Q: Which surface does this nanobody cover? The target is a DEAD/DEAH box helicase from Bacteroidota, possibly just one domain of it.

Target sequence: MSNFKQTQGYQIIQNWMAEKGHTPFSFQDQTWERYHNEFSGMVVAPTGFGKTFSVFLAVVIDYFNYPERYKKGLKLIWISPLRSLAKDLAKAMNEVVDEIGLDWEVAVRNGDTPTNVRRKQERLMPDVLLTTPETLHLLFSQKKNSRWFKNVNCIAVDEWHELLGSKRGVLVELAIARIRNLSKKTSVWGITATIGNLEEAKNV

Starting nanobody: EVQLVESGGGLVQAGGSLRLFCAASGFTVSSYLMAWLRQAPGKRREWVALISRSGRTNYADSVKDRFTISRDNAKNTVSLQMNSLKPEDTAIYFCARYSTREGDLWGQGTQVTVSS

In silico complex, binder last:
């Protein structure tokens, strides 16, 4: 087993971060290595894009290490309860994609998404989809969309603690189960700043 | 129609220099993330250098400051200048285009042998 920090994907991302004056936090390194080893888990960290990017960058690192794991189409589904942050996050992710030079498309799909954008997404699958529990559930209701979910590598559930014990949380659990039935290997990652419900969140 | 062809490999003495070229046909190199990788006998293929669409470069630690990746948009080529060569640089060197939408593309490779 090679040391994860000596892998090509880790070095590429570390060098990119260093050019921007950043060093990986320990929780980012842990997330990236566990994802690389195909684990599911939780990211518990202070508020900010650092914890959010820990899961997104794990997928990017793994792509460079194992490009054969990543097929054309949807790779990462990002489920967020809050529609207001989706555009800012997608913009930040697209900036990373652009700077590294990947040809990935990061797209938002929720109740605020215009009809023409939704129809385009149905023709041309994005690589990363930021969506809500309700919208993801609706996507499953159309049988033609099952092809989107055949090769999903990762599901990230943002603000996991806000979804526990709710109707929206049930939608997320159903979506995860459906995607894992359609895709052979999908890692699931919860993201939260709150430690208090960590053991309950891990059992989902 | 879409292909990558590497050239410029050969035998060189340790401490010497060599320049590899990658000619692309069927697509424009400046539109993609392009890379050089290498594979020594019995070892895994390893990344050497990247050049992004904007021209940003990134290098493996083992070749940093010795190798330079560059792009010639007029000739539609990517090249790798290799200086201060060591016997451990001996490998088949591959040019690659990264694209999950259109599929990753690899050349057939060019042999570089560095004698001690």
């Amino acid at each position: 087993m090679s040391n994860f920090k000596q892998t090509q994907g880790y070095q590429i991302i570390q060098n990119w971060m260093a050019e921007k004056g950043h060093t990986p936090f320990s929780f980012q390194d842990q997330t990236w290595e566990r994802y690389h080893n195909e684990f599911s888990g939780m990211v518990v960290a202070p508020t900010g894009f650092g914890k959010t990017f820990s899961v997104f960058l794990a997928v990017v690192i793994d792509y460079f290490n194992y490009p054969e794991r990543y097929k054309k189409g949807l790779k990462l589904i990002w489920i967020s309860p809050l529609r207001s942050l989706a555009k800012d996050l997608a913009k930040a992710m697209n900036e990373v994609v652009d700077e590294i030079g990947l040809d990935w498309e990061v797209a938002v799909r929720n109740g605020d998404t215009p009809t023409n954008v939704r129809r385009k997404q149905e023709r041309l699958m994005p690589d990363v989809l930021l969506t809500t529990p309700e919208t993801l559930h609706l996507l499953f209701s159309q049988k033609k969309n099952s092809r989107w979910f055949k090769n999903v590598n990762c599901i990230a559930v943002d603000e996991w603690h806000e979804l526990l014990g709710s109707k929206r949380g049930v939608l997320v659990e159903l979506a995860i189960a459906r995607i894992r039935n359609l895709s052979k290997k999908t890692s699931v990652w919860g993201i939260t700043a709150t430690i208090g419900n960590l053991e309950e969140a891990k059992n989902v | 129609e879409v292909q990558l062809v590497e050239s410029g490999g050969g035998l060189v003495q340790a401490g010497g220099s060599l320049r590899l070229f990658c000619a692309a046909s069927g697509f424009t190199v400046s539109s993609y993330l392009m890379a050089w990788l290498r594979q020594a006998p019995g070892k895994r293929r390893e990344w050497v250098a990247l050049i992004s669409r904007s021209g940003r470069t990134n290098y493996a630690d083992s070749v940093k400051d010795r190798f330079t990746i560059s792009r010639d948009n007029a000739k539609n080529t990517v090249s790798l200048q290799m200086n201060s060569l060591k016997p451990e640089d001996t490998a088949i060197y591959f040019c690659a285009r990264y694209s999950t939408r259109e599929g990753d593309l690899w050349g057939q490779g060019t042999q570089v042998t560095v004698s001690s």

A: It covers a patch of helices and adjoining loops, including the target's Gln8 to Glu19, Tyr63, Phe64, Lys75 and Asp98 to Asp103. Numbering runs sequentially along each chain, without an antibody scheme. All structures and outcomes here are a model's predictions, plausible but unverified by measurement.

Q: Round one changes the binder's Arg56 to His and Arg101 to Gln. Is this variant a stronger binder?

A: No, it is predicted to be far weaker. Arg56 originally forms a salt bridge with the target's Glu19, while Arg101 hydrogen-bonds to the backbone of the target's Asp103. The variant has no reliable placement, and the two substitutions cannot be judged separately. The starting design remains the current lead.

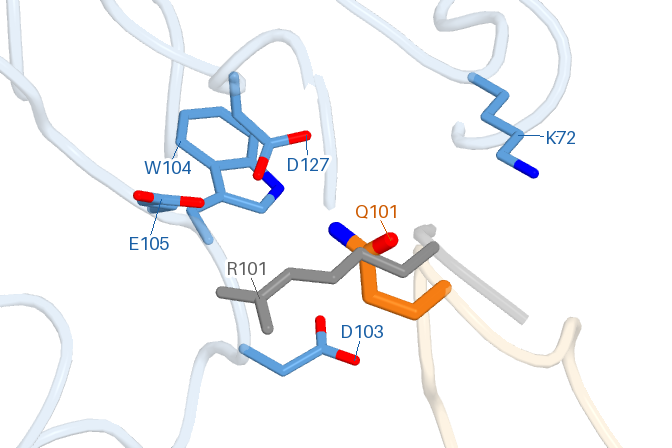
Arg101 to Gln near the target's Lys72, Asp103 and Asp127, with the old side chain gray, the new one orange and target residues blue. Only one of the repeated predictions is pictured each time, with dashes for its possible hydrogen bonds; some don't hold up in repeat predictions, and the text doesn't count them.

Q: Is binding worse after changing the binder's Asn58 to Arg and Thr100 to Val?

A: No, it is predicted to be better. In CDR2, Arg58 keeps asparagine's hydrogen bond to the target's Asn15 and gives up one to the Ile12 backbone. Long and positive, it also reaches Trp16, Glu19 and the Glu99 backbone. In CDR3, Val100 loses threonine's hydrogen bond to the target's Lys75 but nestles among Tyr63, Lys75, Asp103 and Trp104, its backbone bonding to Asp103. Either substitution could explain the gain, and both enter the current lead.

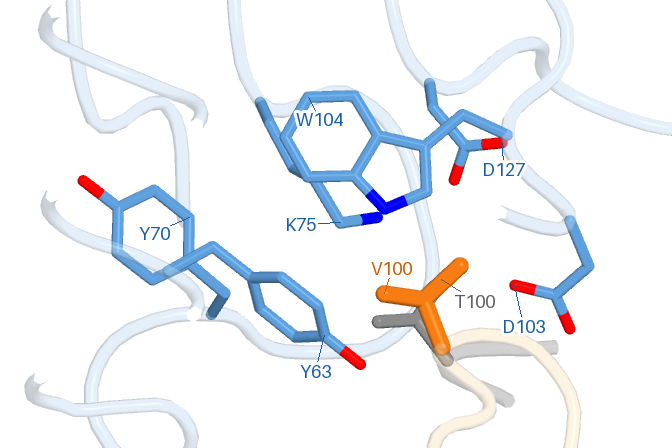
Thr100 to Val beside the target's Tyr63, Lys75, Asp103 and Trp104.

Q: Tell me if changing the binder's Arg56 to His and Ser99 to Ile compromises binding.

A: Yes, predicted binding is severely compromised, with no dependable arrangement of the chains. Histidine is shorter and mostly neutral, a poor partner for the target's Glu19, and isoleucine cannot make serine's hydrogen bond to the target's Asp103. Either loss could matter.

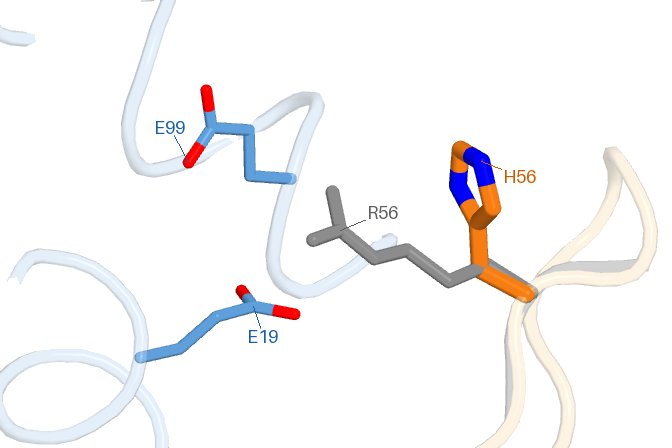
Arg56 to His, overlaid on the earlier pose, near the target's Glu19 and Glu99.

Q: Do Tyr98 to Leu and Ser99 to Thr, both in CDR3, make a stronger binder?

A: No, a much weaker one is expected, and its position is uncertain. Leucine removes the ring that lies against the target's Tyr63 and Phe64. Threonine keeps a hydroxyl for the target's Asp103, but its added methyl might get in the way.

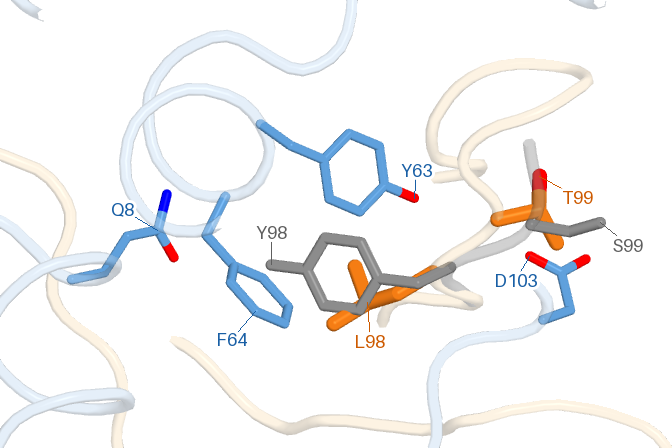
Tyr98 to Leu and Ser99 to Thr, overlaid on the earlier pose, with the target's Tyr63, Phe64 and Asp103.

Q: With the binder's Arg56 to Tyr and Ser99 to Tyr, is it worse than the current lead?

A: Yes, far worse in the prediction, which finds no convincing fit. Tyrosine offers no charge for the target's Glu19, and is much bulkier than the serine next to the target's Asp103.

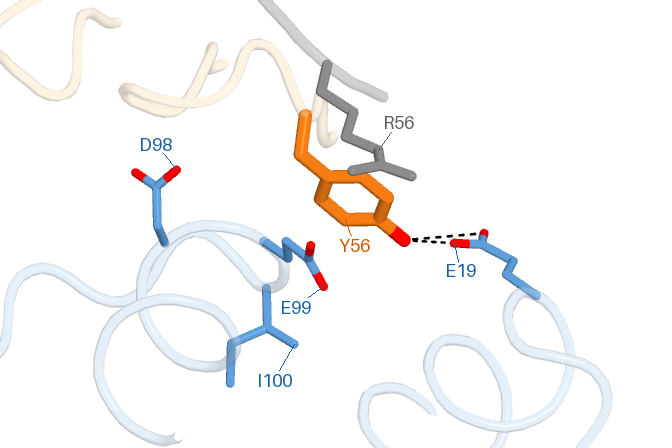
Arg56 to Tyr near the target's Glu19, Asp98 and Glu99.

Q: Does Leu33 to Tyr, in CDR1, compromise binding?

A: Yes, modelled binding drops sharply. Leucine rests on the target's Phe64 and Gly101, whereas the variant has no trustworthy placement. This lone substitution suggests that the spot cannot take a larger, more polar ring.

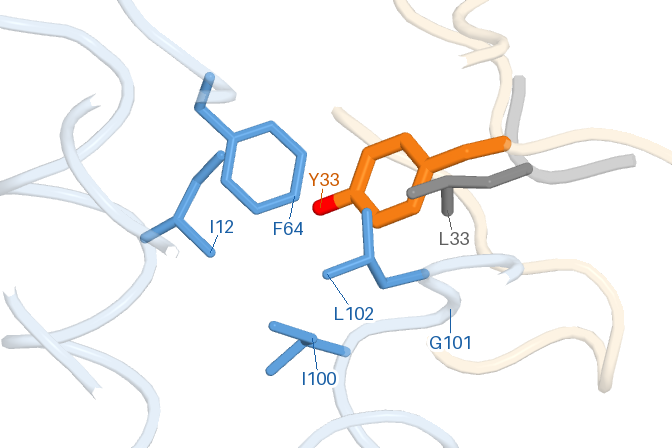
Leu33 to Tyr beside the target's Phe64, Gly101 and Leu102.

Q: Is the binder stronger with its Tyr98 changed to Phe and Asp104 to Trp?

A: No, it is computed to be far weaker, without a settled position. Phenylalanine keeps the ring facing the target's Tyr63 and Phe64 but lacks the hydroxyl. Tryptophan puts bulk where aspartate hydrogen-bonds to the target's Tyr63 and touches Pro67. Their effects cannot be separated here.

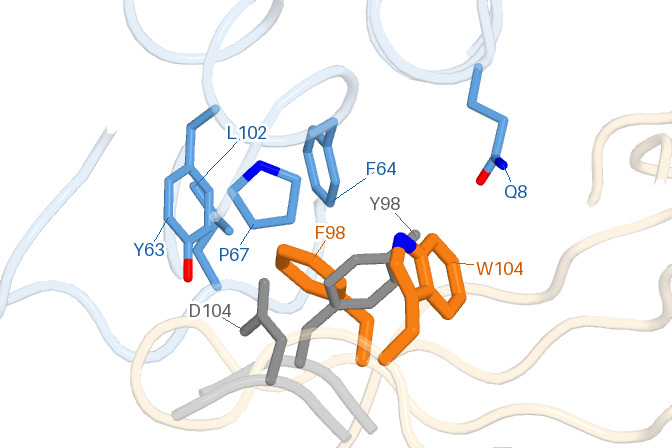
Tyr98 to Phe and Asp104 to Trp near the target's Tyr63, Phe64 and Pro67.

Q: Is it a worse binder after its Arg56 goes to Lys and Ser99 to Phe?

A: Yes, much worse by prediction, and the complex is poorly defined. Lysine preserves the charge that pairs with the target's Glu19, so suspicion leans toward the lost serine hydrogen bond to the target's Asp103, though lysine's shorter reach may also count.

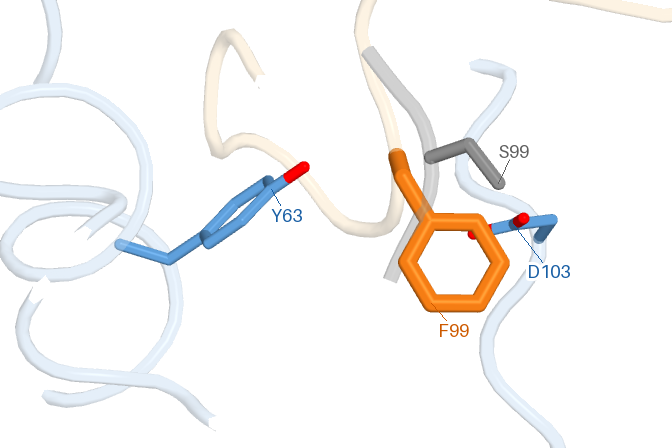
Ser99 to Phe, overlaid on the earlier pose, beside the target's Tyr63 and Asp103.

Q: Tell me if the binder's Ser99 to Glu, by itself, compromises binding.

A: Yes, predicted binding suffers greatly, and no clear fit emerges. A small hydrogen-bond donor becomes a longer acid facing the target's acidic Asp103. Repulsion may contribute, but the neutral replacements also appear only in much weaker variants, suggesting that size and hydrogen-bond geometry matter too.

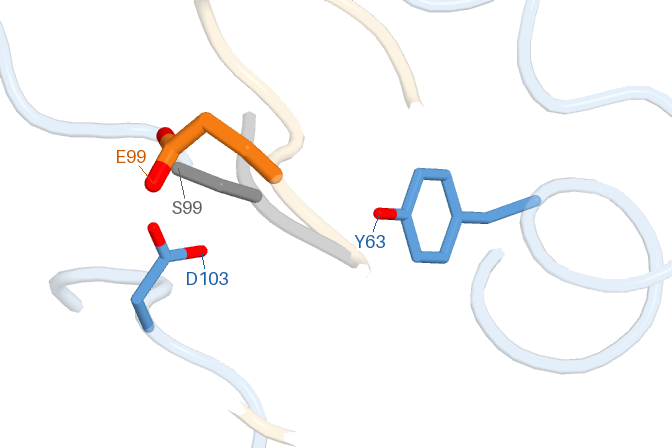
Ser99 to Glu, overlaid on the earlier pose, beside the target's Tyr63 and Asp103.

Q: Are Ser99 to Tyr and Asp104 to Val, in CDR3, a stronger combination?

A: No, the model expects far weaker binding and cannot place the nanobody reliably. The substitutions remove the side chains that hydrogen-bond to the target's Asp103 and Tyr63, respectively. With serine also gone, little can be inferred about valine.

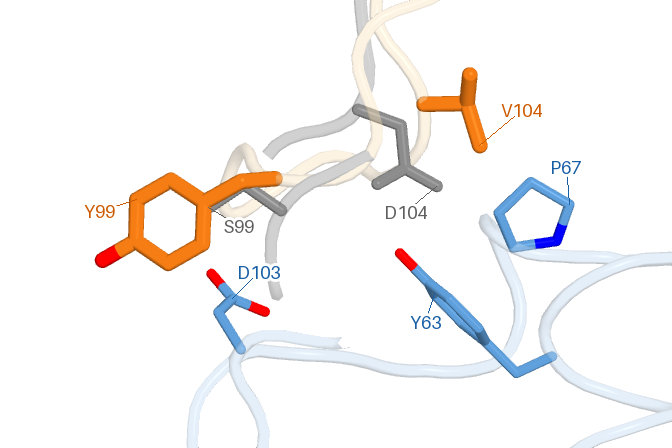
Ser99 to Tyr and Asp104 to Val, overlaid on the earlier pose, with the target's Tyr63, Pro67 and Asp103.

Q: Does it bind worse after Arg53 to Lys and Thr57 to Lys, in CDR2?

A: No, it is predicted to bind better. In the current lead, Arg53 hydrogen-bonds to the target's Leu102 backbone and touches Asp103. Lys53 makes no lasting contact, nor does either residue at 57, so the contacts do not explain the gain. Both lysines carry forward.

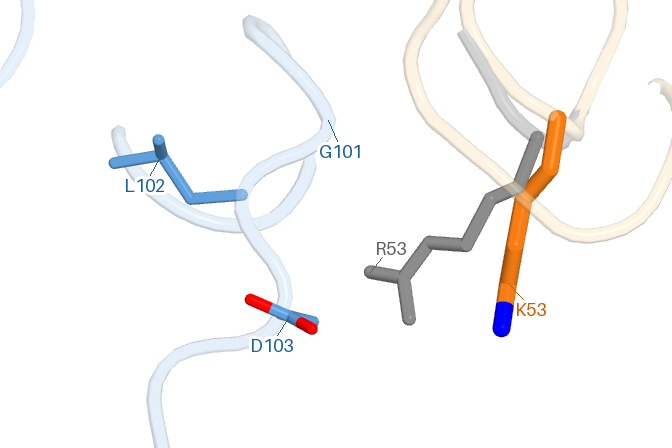
Arg53 to Lys near the target's Gly101, Leu102 and Asp103.

Q: Do the binder's Arg58 to Leu and Arg101 to Gln compromise binding?

A: Yes, predicted binding is weaker. Leu58 still touches the target's Trp16 and Glu19, but loses the Glu19 salt bridge and the hydrogen bonds to Asn15 and Glu99. The binder's neighboring Tyr59 also loses its bond to Asn15. Gln101 touches the target's Lys72 and has a backbone bond to Asp103, but lacks the salt bridge Arg101 makes with Asp127 in the current lead. Losing these charge pairs plausibly accounts for the decline, so both arginines stay.

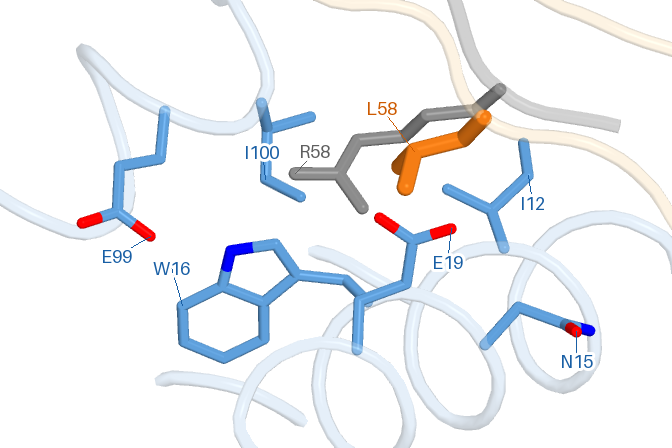
Arg58 to Leu beside the target's Asn15, Trp16, Glu19 and Glu99.

Q: Is the binder stronger with only its Tyr98 changed to Phe?

A: No, it is predicted to be far weaker, with no secure placement. The hydroxyl appears to matter, although tyrosine's contacts, simply packing against the target's Tyr63 and Phe64, do not show why.

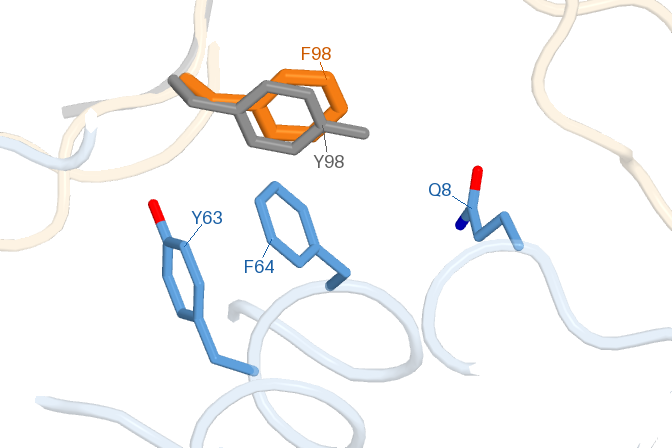
Tyr98 to Phe, overlaid on the earlier pose, with the target's Gln8, Tyr63 and Phe64.

Q: With the binder's Arg58 to His and Tyr98 to Phe together, is it worse than the current lead?

A: Yes, computed binding is much worse and the orientation unresolved. Histidine probably cannot span the target's Asn15, Glu19 and Glu99 as arginine does, but Phe98 alone already produces a drop of this kind.

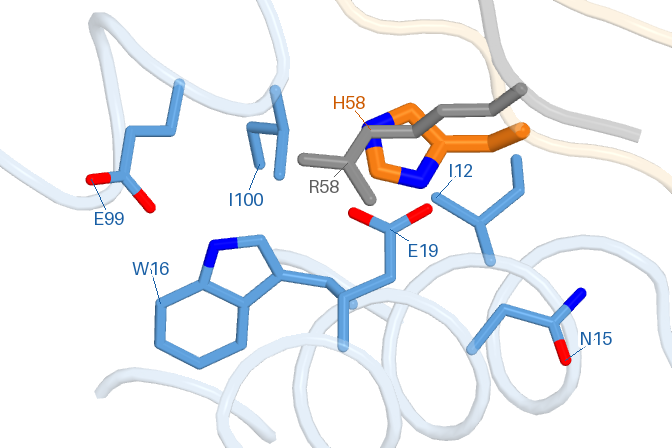
Arg58 to His near the target's Asn15, Trp16, Glu19 and Glu99.

Q: Tell me if the binder's Asp104 to Thr compromises binding.

A: It doesn't; it is predicted to strengthen it. Threonine gives up aspartate's hydrogen bond and packing with the target's Tyr63 but stays against Pro67, while the binder's Arg56 gains contact with the target's Glu99. A small neutral side chain may suit the nonpolar proline better than a charge. This becomes the current lead.

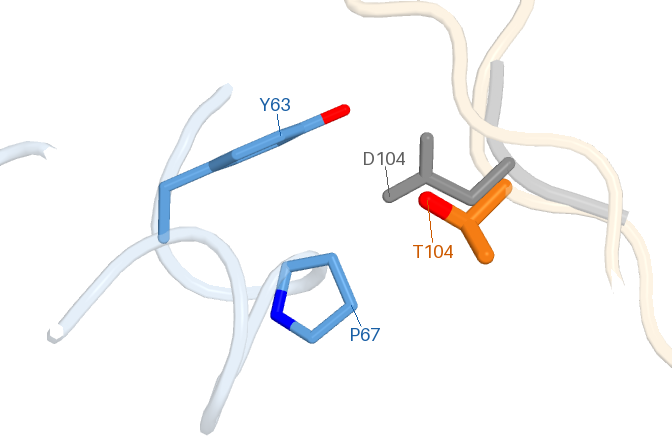
Asp104 to Thr beside the target's Tyr63 and Pro67.

Q: Which design is best overall?

A: That one, predicted to bind far better than the start, with a confidently modelled interface. It carries Arg53 to Lys, Thr57 to Lys, Asn58 to Arg, Thr100 to Val and Asp104 to Thr.

Final sequence: EVQLVESGGGLVQAGGSLRLFCAASGFTVSSYLMAWLRQAPGKRREWVALISKSGRKRYADSVKDRFTISRDNAKNTVSLQMNSLKPEDTAIYFCARYSVREGTLWGQGTQVTVSS

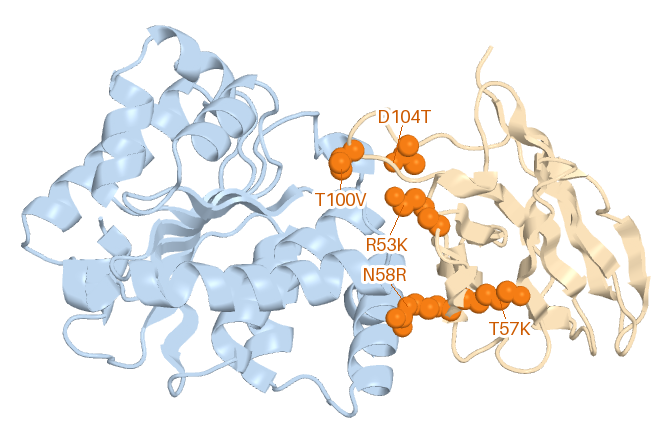
The final complex, with the target pale blue, the binder pale orange and side chains that differ from the start as orange spheres.

Q: What does this target want from a binder?

A: The predictions favor a long, positive side chain at binder position 58, reaching the target's Asn15, Trp16 and Glu19. In CDR3 they favor Tyr98 against the target's Tyr63 and Phe64, small polar Ser99 bonding to Asp103, compact nonpolar Val100 beside Trp104, Arg101 paired with Asp127, and neutral Thr104 against Pro67. The binder's Leu33 covers the target's Phe64, while its Trp47 and Leu50, never varied, cover Ile12.

The lysines at binder positions 53 and 57 are favored as a pair, for unclear reasons. Arg56 is prudent to keep, though it is never changed alone. The clearest things to avoid in the binder are tyrosine at 33, removing the hydroxyl at 98, and glutamate at 99, where every larger side chain tried belongs to a variant with far weaker predicted binding.